User: The target is a cell division protein from Bacteroidota.

Target sequence: MPIIKIEPEINSGIKICFDLSRSIDLHKISTQQTNEQAISGKISGLIELNESVTWKAKHFGICQKLTSKITEFEKPNQFVDEMVSGIFKNFKHEHIFTNLSNRTLMTDIFAYESPLGVLGKLADKLFVKKYMTKLLEERNRVIKEYAESNQWKKILNEREYIILNL

Starting minibinder sequence: SGHLIREARSIISGVRRAQRSGKGLQQALDALAPRLARVIREILDNPELQDDDELMELVLKALFALAILAHEAKEAAAQ

The predicted pose of the binder on its target:
């Protein structure tokens, strides 16, 4: 079972990082390459516990749908989304946020089970794990960019957050 | 690598035929999945083949097509 772990340090507050990571609107921006569209469920705003979203995306020229649901939610330190419907056998994506004085450590743990038994394992060795890693890295790059600049104000209501000068 | 490209295209066509018929999805999966496994194993055994962008793109398409077929076969069996 492949596990992808990515741990960027972000020069921004934990609450901003947490809320950017669960923003449907920011996810659309971070996935422009795959042309992902939120077509049902929570289609905008900040996703919360027990809410789900269905994404329609194009990967390798093939349109597919993926539905995920928030199954754990401890603001501002952790949330988890899990696959409800899609081409994986299953996946679990843990989002963990740790306050490092004047920064946030954002820990992403994405665990998935490929379909198709032996074929799935061969495909993971060849390119699927690398592809998923690139998608997660791009997502994290966008979150970091928005959190470390004034761009997060385009996504989140500035009045609800304290901006640290650190 | 021409034969691998033709094989990948054939696998994709086989998936599409099974999807259009709506029947025998598991049988199609069982017939087609080993064929793609052999293509991927050959690429892993001959890493220079990974430089062929057309081959790699078709293999990825065939893989996603088979994954979708597997999902559809599982849903059909649950009804």

All structures and binding outcomes here are predictions, with no measurements behind them. In the first round, what does A33V+F64V do to the binder?

Model: It leaves predicted binding about the same, so the starting design remains the incumbent. On the binder's helix 2, V33 rests against target L119, which alanine only grazes. On helix 4, V64 keeps target F60 and I62 but gives up the phenylalanine's contacts with H59 and I87, and binder A67 also loses target I87. A gain may offset a loss, or neither edit may matter much.

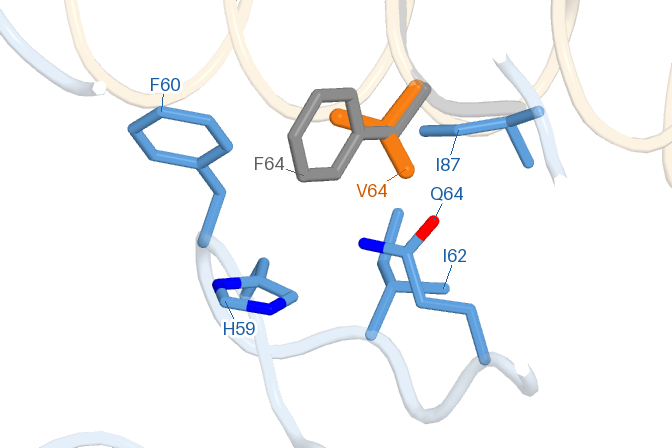
F64V near target H59, F60, I62, Q64 and I87, with the old side chain in gray, the new one in orange and target residues in blue. Dashes in these pictures mark polar contacts in a single prediction; the text counts only contacts that most of the models share.

User: What about A37R, on helix 2?

Model: The variant is a comparable predicted binder, and the edit is not kept. Binder A37 touches target L119, whereas arginine lies against L122. Arginine has a hydrocarbon stem beneath its charged tip, so it may simply trade one nonpolar contact with leucine for another.

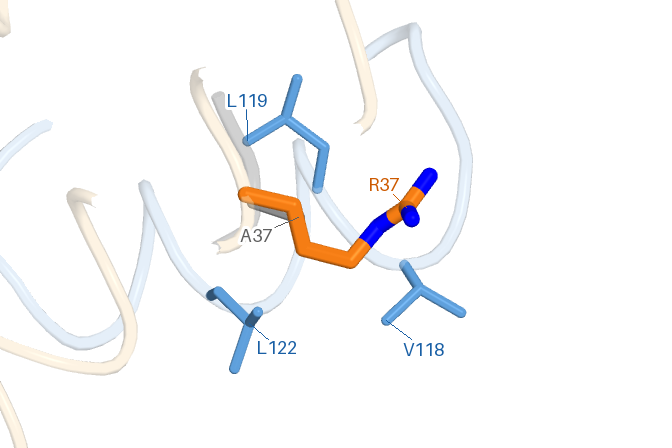
A37R, shown with target V118, L119 and L122.

User: How does R41L+H71D fare?

Model: Predicted binding is roughly unchanged, and the incumbent stays. On helix 2, leucine meets target L122 just as R41 does, while binder A37 loses target L119. On helix 4, H71 only brushes target S85 and G86, and aspartate brushes G86 alone. The pair changes the binder's charge more than its contacts, which suggests that the positive charge at binder position 41 is dispensable.

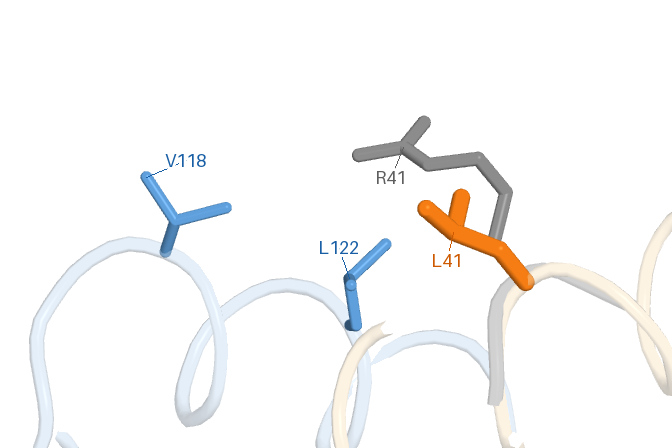
R41L beside target V118 and L122.

User: What happens with L44F?

Model: It makes neither a better nor a poorer predicted binder, so L44 stays. This helix 2 leucine touches target L126, and the larger ring also reaches L122 and K125. Elsewhere, binder F64 gains target Y131, but binder A37 loses target L119 and binder I40 loses target A123 and L126. The extra bulk seems to redistribute the packing without improving it.

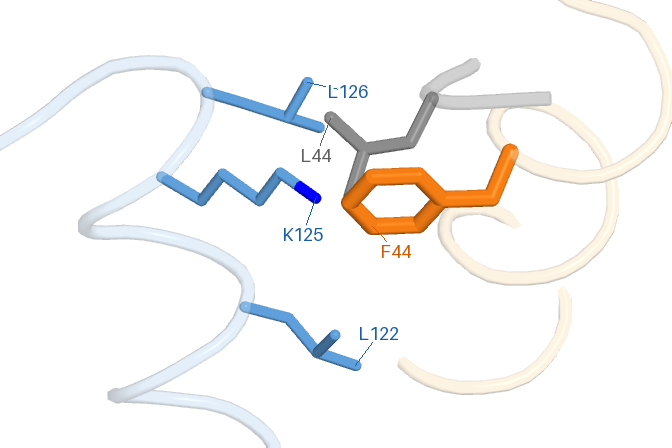
L44F with target L122, K125 and L126.

User: And I40Y, on the same helix?

Model: That is a poorer predicted binder, and the edit is dropped. Binder I40 nestles among L122, A123 and L126 on a target helix. With tyrosine, no reliable bound arrangement emerges, so there are no new contacts to interpret. A long ring with a polar tip plausibly fits badly in a nonpolar space that accommodates isoleucine.

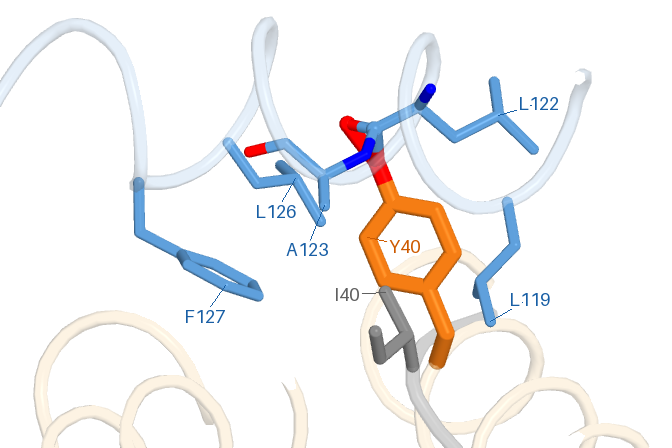
I40Y, drawn with target L119, L122, A123, L126 and F127.

User: What does A67Y do on helix 4?

Model: It gives a far better predicted binder, which becomes the incumbent. Alanine reaches only target I87. Tyrosine keeps that contact and extends to P115 and L116 in another target loop, while binder A70 also comes against L116. Aromatic rings sit well against proline and branched nonpolar side chains, so the likely benefit is that tyrosine covers hydrophobic surface that alanine leaves open.

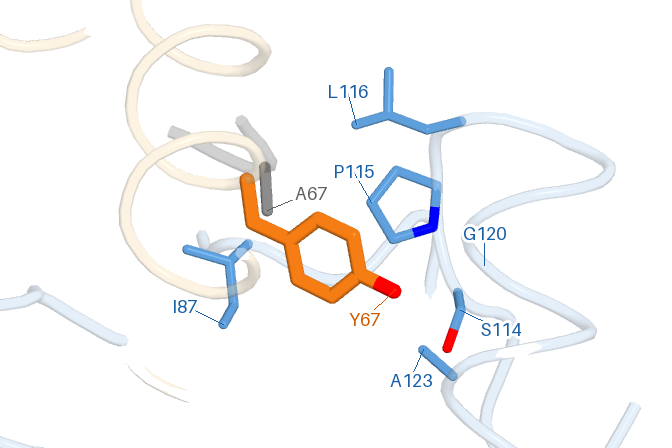
A67Y among target I87, S114, P115, L116, G120 and A123.

User: With Y67 in place, how does L60Y compare?

Model: The result is a much better predicted binder, so the incumbent now carries A67Y+L60Y. At this helix 4 position, leucine and tyrosine both contact the target's loop residues F60 and F127. Binder F64 gains target F127, while binder V59 loses it and binder I43 loses target L126. A longer side chain with a polar end might lie more comfortably across those rings, but the contacts do not explain so large a gain.

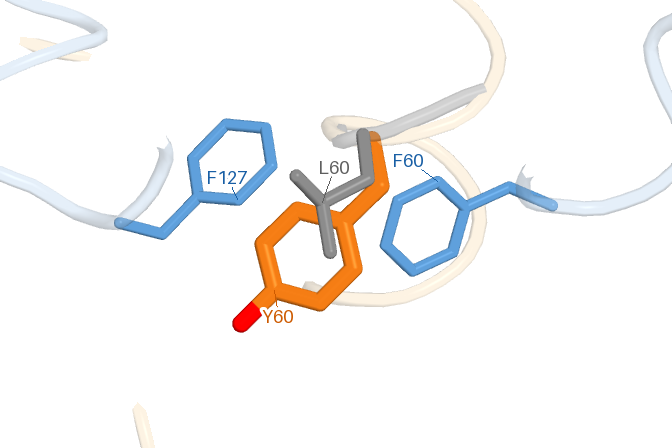
Binder edit L60Y next to target F60 and F127.

User: What is the outcome for L63Y?

Model: It is a poorer predicted binder, and L63 is retained. From helix 4, the leucine touches target L119, A123 and F127. Tyrosine keeps these and adds L116, G120 and V128. However, binder F64 loses target Y131, binder A70 loses target L116, and binder H71 loses its hydrogen bond to the backbone of target G86. The ring may be wedging its neighbours away, so that it touches more of the target while the helix fits less well.

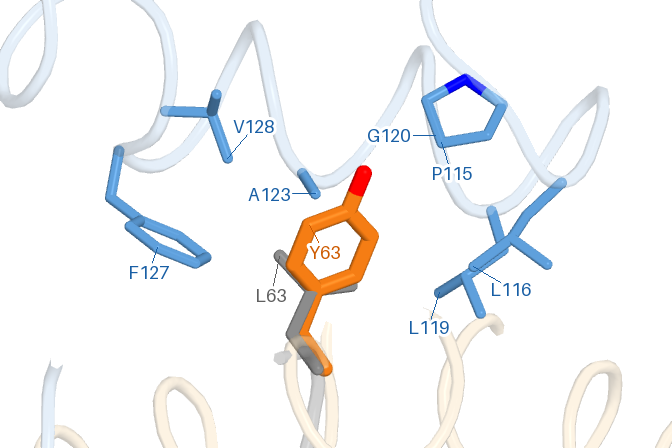
L63Y with target L116, L119, G120, A123, F127 and V128.

User: How about Y67W?

Model: Tryptophan makes a poorer predicted binder than tyrosine, so Y67 stays. It preserves the contacts with target I87, P115 and L116 and adds S114 and V128, while binder F64 loses target Y131. Taken with the alanine result, this suggests a preferred size and shape: tyrosine spans the loops, whereas the broader tryptophan may disturb the nearby fit.

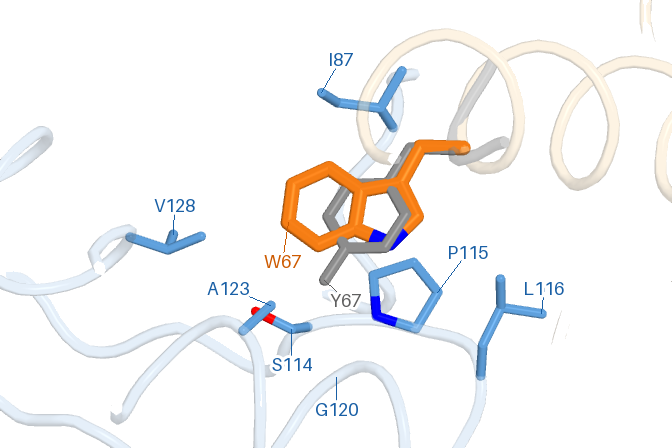
Y67W among target I87, S114, P115, L116 and V128.

User: What comes of Y60K+I68V, both on helix 4?

Model: Together they yield a better predicted binder, and both edits join Y67 in the incumbent. Binder K60 contacts target F60 and F127, as the tyrosine does. Binder I68 touches I62 and Q64 on a target strand, and the smaller valine keeps only I62. Binder I43 also regains target L126.

Lysine can lay its hydrocarbon stem along aromatic rings, and its charge can interact favorably with their faces, which may explain why the binder needs no ring here. Neither edit is tested alone, though, so the credit belongs to the pair.

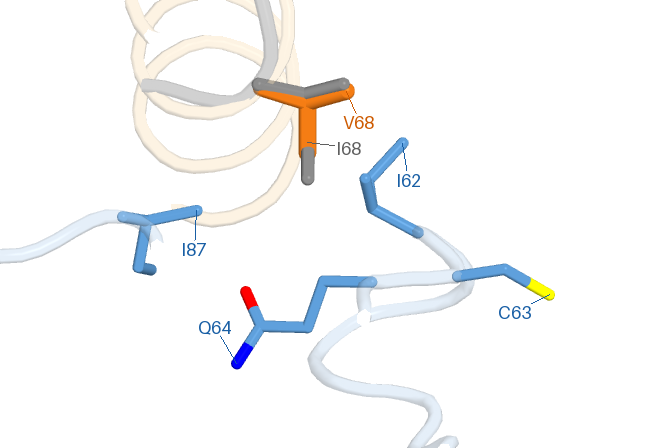
I68V beside target I62, C63, Q64 and I87.

User: Against that incumbent, what does L63I do?

Model: The two are about level as predicted binders, so leucine stays. Isoleucine holds on to target A123 and F127 but loses L119. Binder I43 also loses target L126, and binder L44 loses target L122. Binder position 63 appears to tolerate different branching at the same size more readily than the bulk and hydroxyl of tyrosine.

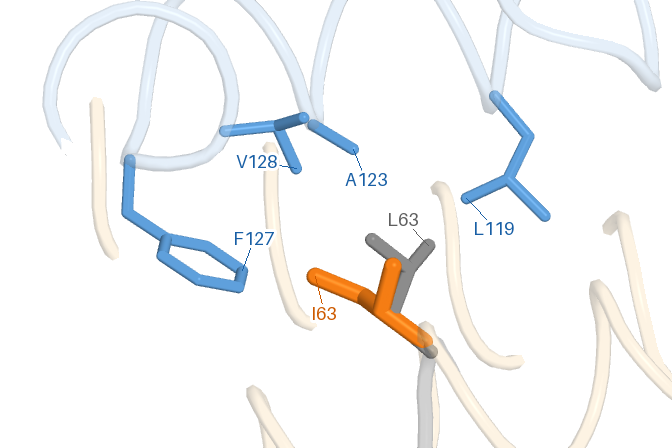
L63I with target L119, A123, F127 and V128.

User: What about F64V by itself in this round?

Model: Predicted binding hardly moves, and the incumbent keeps F64. The ring touches target H59, F60, I62, I87, F127 and Y131, while valine reaches only F60 and I62. This agrees with the first round. The contacts do not explain why so much can be shed, although covering target F60 and I62 may be enough.

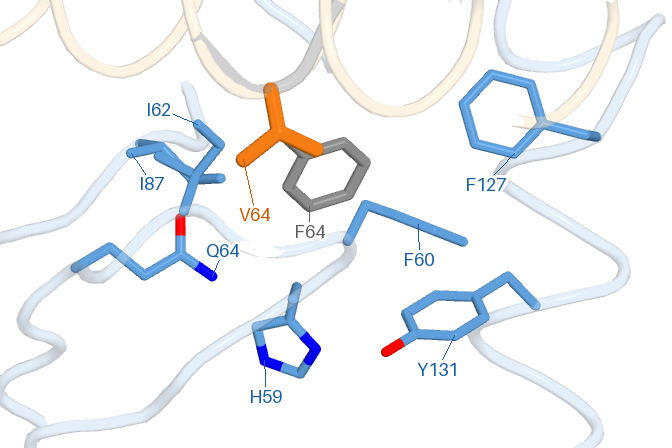
F64V, shown with target H59, F60, I62, I87, F127 and Y131.

User: Back on helix 2, how does A33S do?

Model: It gives a similar predicted binder and is not carried forward. Alanine just skims target L119, and serine skims both L116 and L119. Binder position 33 seems to lie at the rim, where a small polar group costs little. The earlier pair containing valine there also made no clear difference.

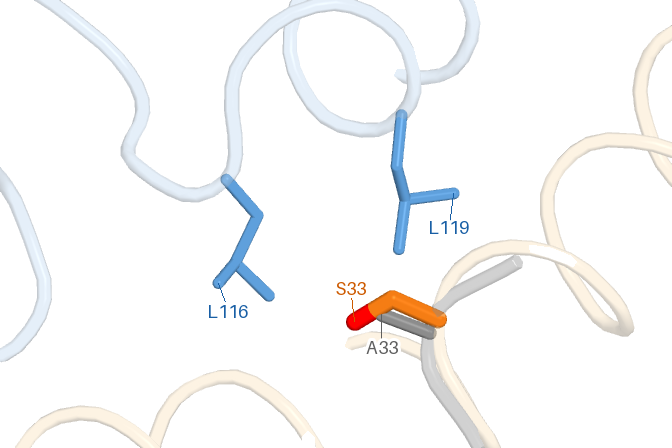
A33S near target L116 and L119.

User: And A70W, on helix 4?

Model: As a predicted binder it is on a par with the incumbent, so A70 remains. Alanine touches only target L116, whereas tryptophan also spreads over I87, F88, K89 and P115. Why that wider reach brings no benefit is unclear from the contacts. One possibility is that binder Y67 already covers the most useful part of this patch.

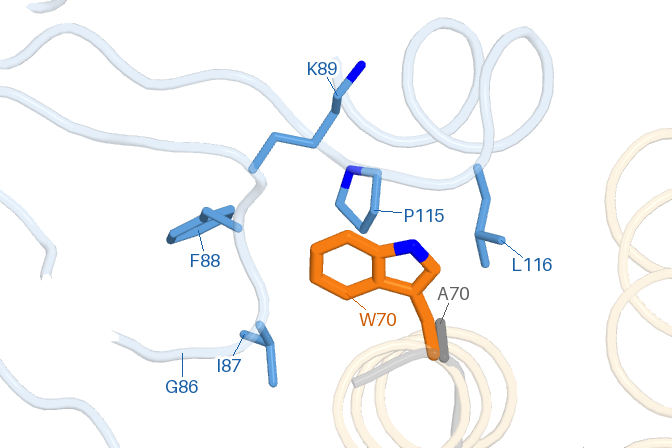
A70W with target G86, I87, F88, K89, P115 and L116.

User: What is the effect of F64Y?

Model: There is no clear change in predicted binding, and the edit is set aside. Tyrosine keeps the phenylalanine's contacts with target H59, F60, I62, I87 and F127, losing Y131. Valine, phenylalanine and tyrosine all fare alike, so this binder position appears permissive despite its many neighbours.

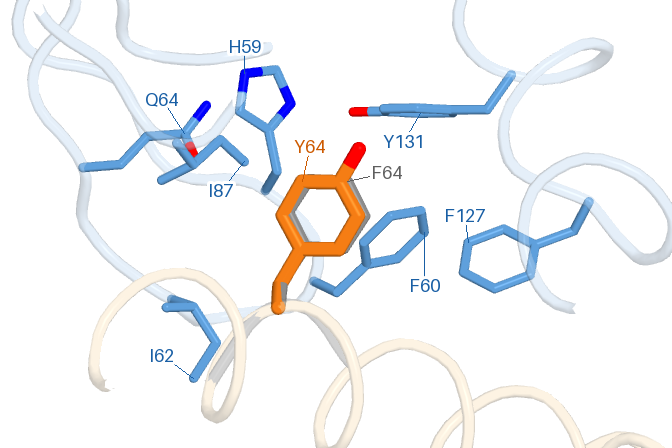
F64Y among target H59, F60, I62, I87, F127 and Y131.

User: How does H71A compare?

Model: It is about an equal predicted binder, so the incumbent stands. On helix 4, H71 rests against target G86 and hydrogen-bonds to its backbone. Alanine loses the bond and barely reaches G86. The bond seems to contribute little, perhaps because water can satisfy the same backbone group.

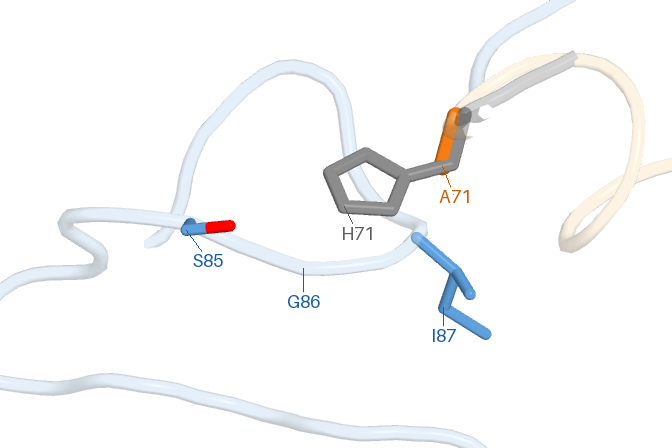
H71A beside target S85, G86 and I87.

User: Which design comes out best overall?

Model: The incumbent carrying L60K+A67Y+I68V, which is a far better predicted binder than the starting design and has a confidently modelled interface.

Its sequence: SGHLIREARSIISGVRRAQRSGKGLQQALDALAPRLARVIREILDNPELQDDDELMELVKKALFALYVLAHEAKEAAAQ

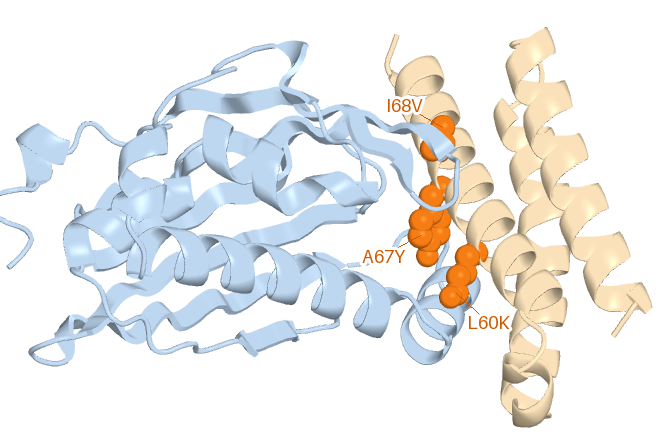
The whole final complex, with the target in pale blue, the binder in pale orange and the side chains changed by L60K+A67Y+I68V as orange spheres.

User: What does this target want from a binder?

Model: The predictions favor a largely nonpolar face built from binder helices 2 and 4. Binder L36, I40, L44 and L63 cover the target's helical stripe of L119, L122, A123 and L126. Medium-sized aliphatic side chains suit the middle of this face, with isoleucine at binder position 40 and leucine or isoleucine at 63.

On helix 4, the clearest preference is tyrosine at 67, bridging target I87, P115 and L116. Binder position 60 faces target F60 and F127 and seems to favor a long side chain with a polar end. Tyrosine does far better there than leucine, and lysine together with binder V68 does better still. Binder position 64 accepts valine or either ring tried, all of which cover target F60 and I62.

The edits tried at binder positions 33, 37, 41, 44, 70 and 71 leave predicted binding about the same. The predictions argue against tyrosine at 40 or 63, against enlarging Y67 to tryptophan, and against adding bulk merely to touch more of the target, especially when neighbouring binder residues lose their own contacts.